Editing a minibinder against the Salmonella csgAB regulator

The binder covered a patch of helices and loops on the probable csgAB operon transcriptional regulatory protein of Salmonella typhimurium, where hydrophobic side chains lay beside exposed backbone and a glutamate. All structures and binding outcomes here were predicted in silico, and none was measured.

Target sequence: MFNEVHSSHGHTLLLITKPSLQATALLQHLKQSLAITGKLHNIQRSLEDISAGCIVLMDMMEADKKLIHYWQDNLSRKNNNIKTLLLNTPDDYPYREIENWPHINGVFYATEDQEHVVSGLQGILRGECYFSQKLASYLITHSGNYRYNSTESALLTHREKEILNKLRIGASNNEIARSLFISENTVKTHLYNLFKKIAVKNRTQAVSWANDNLRR

Starting binder, 67 residues: MSRKEENRLYIAALIIFNLAQENNDPERGLRELEELMREYPDMSPSLRRMIESKKRYLRSQIRRRRR

The binder's first helix made most of the contacts. Its Ile11 and Ile15 lay against target Ile104, Phe131, Ala136, Leu139 and Ile140, while its Arg8 formed a salt bridge with target Glu99. Each round edited the working design, the best one up to that point.

1. The first round paired F17Y in helix 1 with E39R in helix 2. Phe17 had rested on target Gly127, and Glu39 on target Arg147. The variant's predicted affinity was higher than the starting binder's, and both edits were kept. The pose shifted, with Tyr17 still on Gly127 and Arg39 lacking a stable partner. The contacts did not explain the gain, and neither edit was isolated.

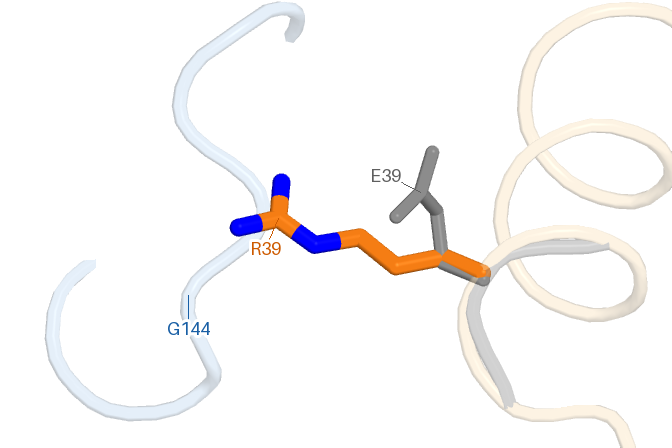
E39R near target Gly144, with the earlier binder overlaid on the new pose, the old side chain gray, the new one orange and the target blue. Throughout, dashed lines are the polar contacts of just the one model drawn; the text goes by what most predictions agree on, which may be fewer bonds.

2. A12H enlarged a helix 1 alanine that had grazed target Ser143. Computed affinity was roughly maintained, and the working design stood. His12 lay against target Ile140 and hydrogen-bonded to target Tyr146 and Tyr148. The binder also moved and its Ile15 left target Leu139, so gains and losses may have cancelled.

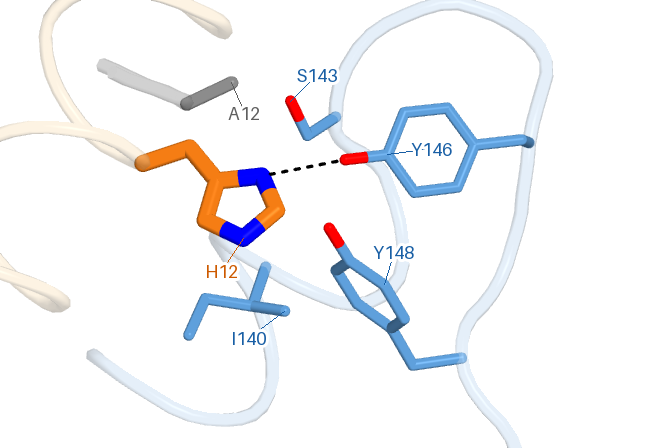
A12H with target Ile140, Ser143, Tyr146 and Tyr148.

3. E32N replaced a helix 2 glutamate that had leaned on target Tyr148. Once it was in the sequence, expected affinity was slightly higher, and the edit was carried forward. Asn32 touched the same tyrosine. A shorter, neutral side chain may have suited that spot, though the contacts showed no clear cause.

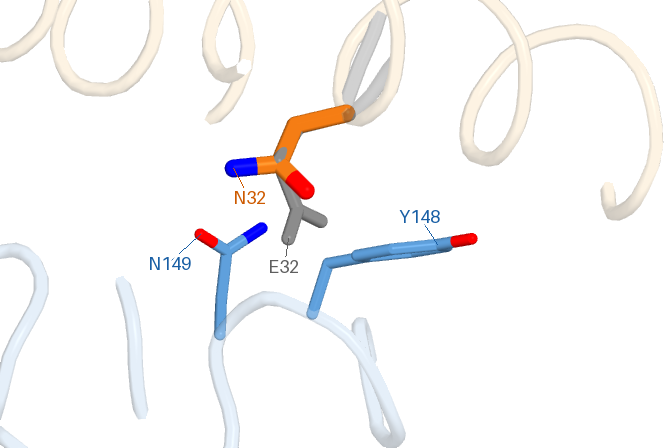
E32N with target Tyr148 and Asn149, the earlier binder overlaid on the new pose.

4. L19A trimmed a helix 1 leucine that had contacted target Ala154 and Leu155. Modelled affinity seemed about the same as the working design's, so Leu19 stayed. Ala19 still reached Leu155. In the shifted pose, binder Ile15 and Asn23 also met Leu155, perhaps offsetting the smaller side chain and the loss of binder Arg8's salt bridge.

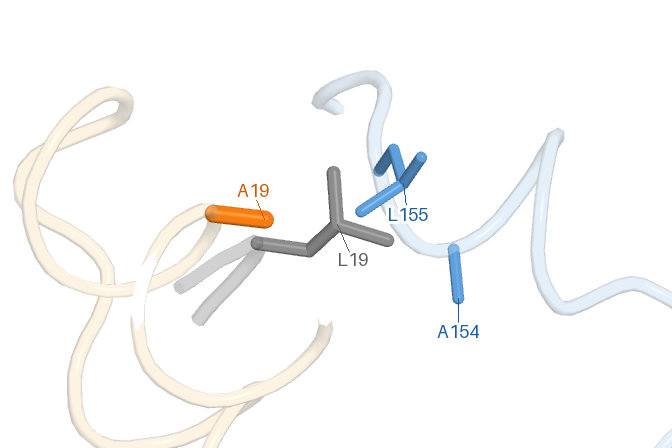
L19A with target Ala154 and Leu155.

5. N7Q and N23D both fell in helix 1. Asn7 had hydrogen-bonded to the backbone of target Glu99, Trp101 and His103, while Asn23 had brushed target Ala154, Leu156 and Lys161. Predicted affinity held about level, and neither edit was kept. Gln7 retained only the Trp101 bond, and Asp23 had no lasting contact. The longer amide apparently served well enough as the binder resettled.

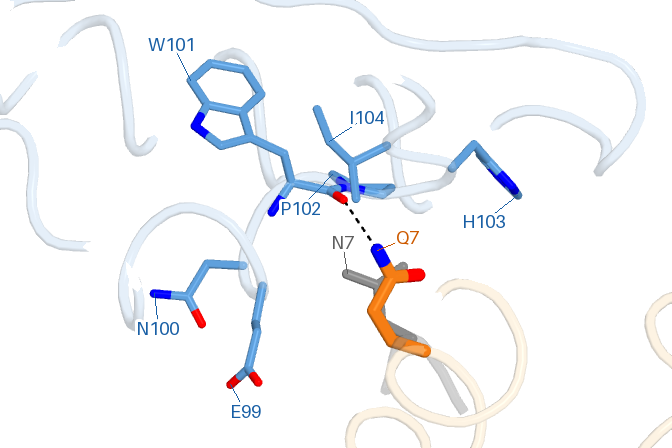
N7Q beside the target stretch from Glu99 to Ile104.

6. N7V put valine in place of the same backbone-bonding asparagine. With this edit in the sequence, computed affinity was far lower, and Asn7 was retained. The pose moved, and Val7 merely rested on target Glu99. Valine's side chain cannot hydrogen-bond, so this result, set beside the tolerated glutamine, suggested that the target backbone here needed a polar partner.

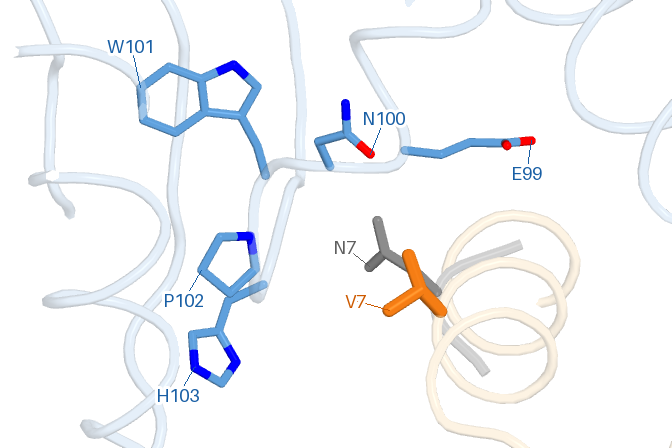
N7V beside the target stretch from Glu99 to His103.

7. L19F returned to the leucine on target Ala154 and Leu155. The variant's predicted affinity appeared similar to the working design's, and the edit was set aside. Phe19 met target Leu155 and Lys197 in a shifted pose. With alanine also tolerated, side-chain size seemed to matter little here.

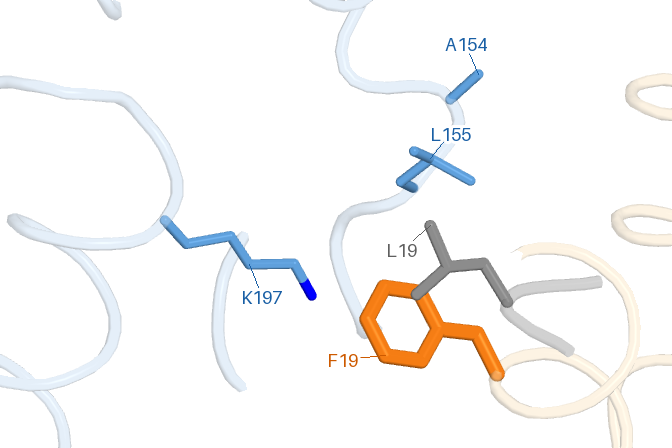
L19F with target Ala154, Leu155 and Lys197.

8. Y10I in helix 1 came with E27S in helix 2. Tyr10 had lain against target His103 and hydrogen-bonded to target Asn105, whereas Glu27 had no regular target partner. Modelled affinity worsened greatly, and the pair was dropped. Neither new residue held a contact, and binder Asn7's bond to His103 and binder Arg8's salt bridge disappeared. Losing the tyrosine's ring and hydroxyl was the likelier cause, although it was not tested alone.

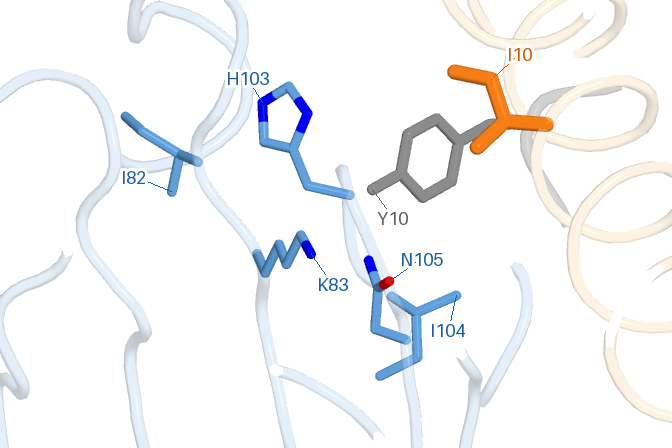
Y10I with target Ile82, Lys83, His103, Ile104 and Asn105.

9. E35V and L36Y changed neighbouring helix 2 residues, neither in consistent contact with the target. Once both were in place, expected affinity was essentially unchanged, and the working design stood. Val35 skimmed target Tyr146, and Tyr36 remained unengaged, suggesting that both were peripheral. A new salt bridge from binder Glu22 to target Lys197 brought no evident net benefit.

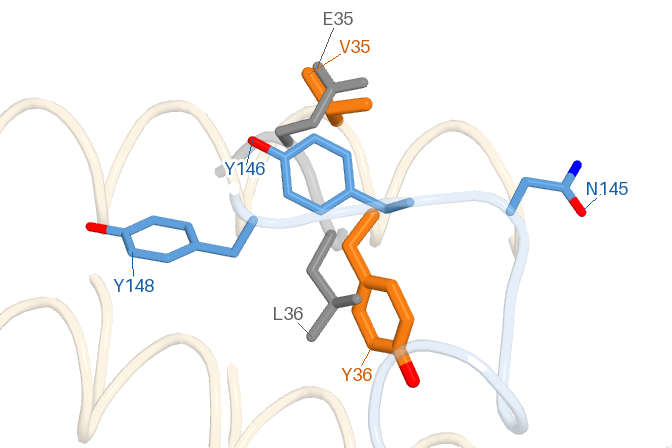
E35V and L36Y with target Asn145, Tyr146 and Tyr148.

10. R28G and N32H also lay in helix 2. Arg28 had grazed target Thr151 and Ser153, and Asn32 had rested on target Tyr148. Computed affinity looked much like the working design's, and neither edit was adopted. Gly28 had no stable contact, while His32 formed hydrogen bonds with target Tyr148, Ser150 and Ser153. Such bonds compete with water, and glycine tends to weaken helices, either of which could have limited the return.

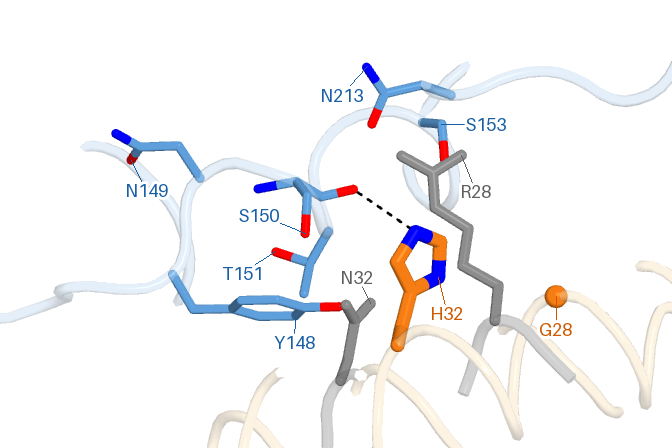
N32H and R28G with target residues including Tyr148, Ser150, Thr151 and Ser153.

11. R3N was paired with N32M. Arg3, in helix 1, had hydrogen-bonded to target Ser76, and Asn32 had touched target Tyr148. Predicted affinity was about maintained, so the working design stayed. Asn3 lost hold of Ser76, while Met32 settled against target Thr151, Ala154 and Leu155. This nonpolar contact may have balanced losses in the shifted pose, including that of binder Ile15 on target Phe131.

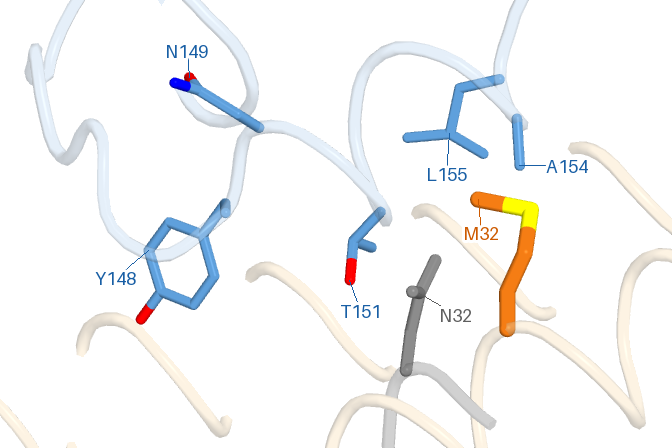
N32M with target Tyr148, Asn149, Thr151, Ala154 and Leu155.

12. Y10T and I16A shortened two helix 1 side chains. Tyr10 had engaged target His103 and Asn105, and Ile16 had just reached target Ile140. With both edits in, modelled affinity was much lower, and they were discarded. Neither replacement kept a target contact, and binder Asn7 lost its bonds to target Glu99 and Trp101. Threonine was probably too short to stand in for tyrosine, though I16A could have contributed.

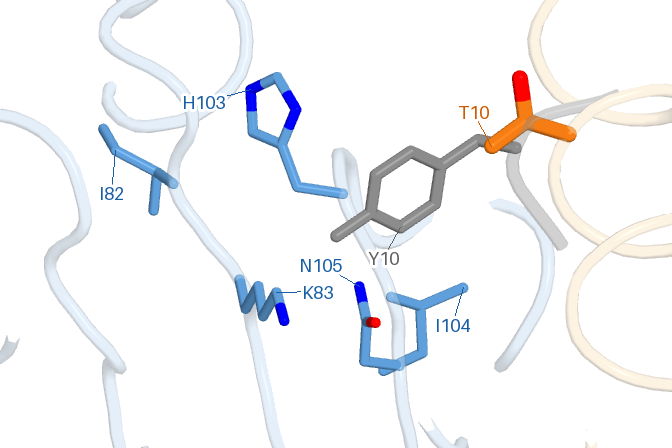
Y10T with target Ile82, Lys83, His103, Ile104 and Asn105.

13. Y10H changed that tyrosine again, alongside L14Q one helical turn away, where Leu14 had covered target Asn105 and Cys129. Predicted affinity came out far below the working design's, and both edits were rejected. No reliable pose emerged, so new contacts could not be read. Shrinking the ring while making its hydrophobic neighbour polar may have undermined the centre of the interface.

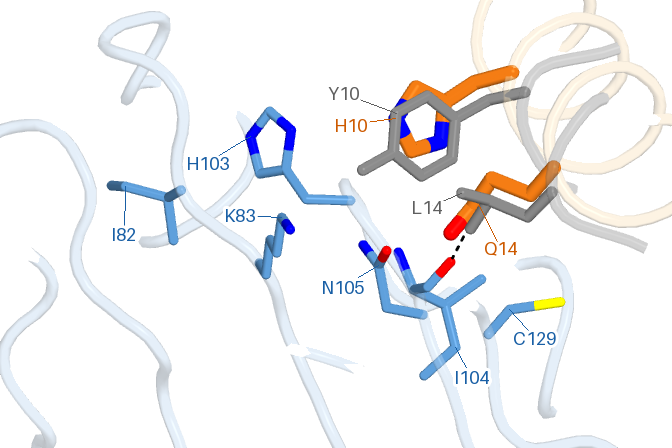
L14Q and Y10H with target residues including His103, Asn105 and Cys129.

14. A12H was combined with N18T in helix 1. Ala12 had brushed target Ile140 and Ser143, and Asn18 had touched target Cys129 and hydrogen-bonded to its backbone. Computed affinity improved, and both edits entered the working design. In the new pose, His12 lay on Ile140 and hydrogen-bonded to target Thr151. Thr18 kept the Cys129 contacts and, like binder Gln21, gained target Glu128. A12H alone had been neutral, hinting at Thr18 or the combination, but that test had preceded E32N.

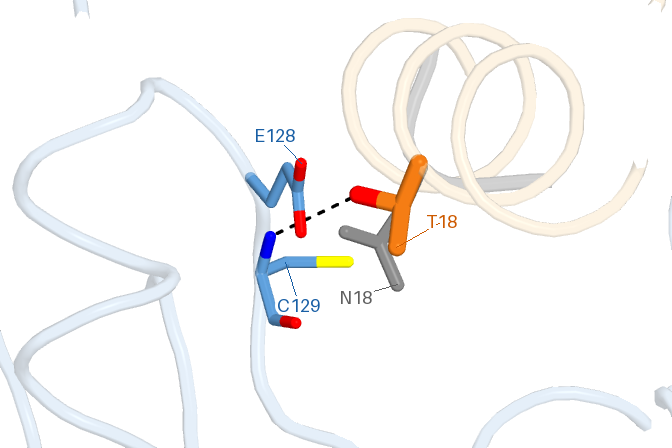
N18T with target Glu128 and Cys129.

15. Y40F removed the hydroxyl from a binder loop tyrosine that had leaned on target Tyr146. Once it was in the sequence, expected affinity was about unchanged, and Tyr40 stayed. Phe40 kept that contact despite a shift in pose, suggesting that the ring sufficed.

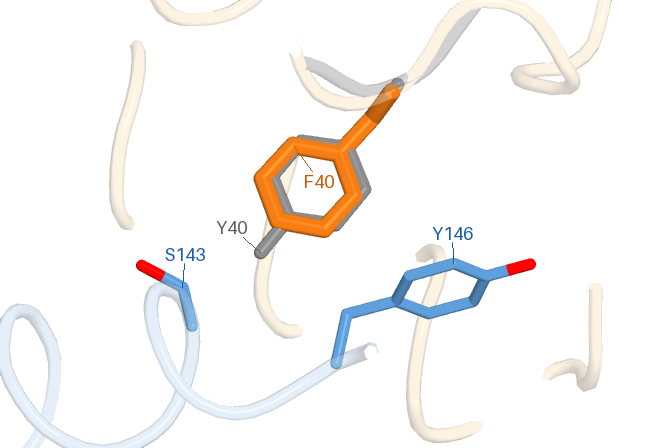
Y40F with target Ser143 and Tyr146, the earlier binder overlaid on the new pose.

The best design came from round 14 and carried A12H, F17Y, N18T, E32N and E39R. Its predicted binding was far better than the starting binder's, and its interface was modelled with confidence.

Final sequence: MSRKEENRLYIHALIIYTLAQENNDPERGLRNLEELMRRYPDMSPSLRRMIESKKRYLRSQIRRRRR

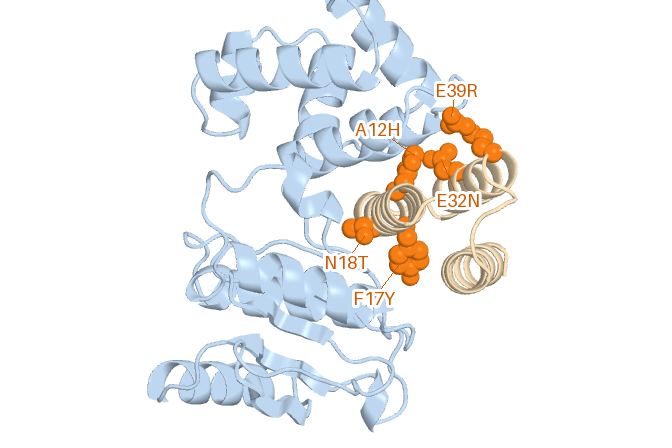
The final complex, with the target pale blue, the binder pale orange and side chains that differ from the start as orange spheres.

The predictions favored a first helix with a hydrophobic centre: binder Ile11 and Ile15, never edited, on the patch around target Phe131, and binder Leu14 on target Asn105 and Cys129. Around it, they favored an amide at binder position 7 for the target backbone near Trp101, and tyrosine at 10 for target His103 and Asn105. Binder His12, Tyr17 and Thr18 extended this face, though each entered as part of a pair. Binder Arg8 and Lys54, also unedited, formed salt bridges with target Glu99 and Glu4, respectively.

Binder positions 19, 35, 36 and 40 tolerated the replacements tried, and position 32 slightly preferred asparagine to glutamate. Extra contacts at the rim often left predicted affinity unchanged. The changes to avoid, by these predictions, were valine at binder position 7 and replacement of binder Tyr10, which accompanied a large loss every time, though always alongside another edit.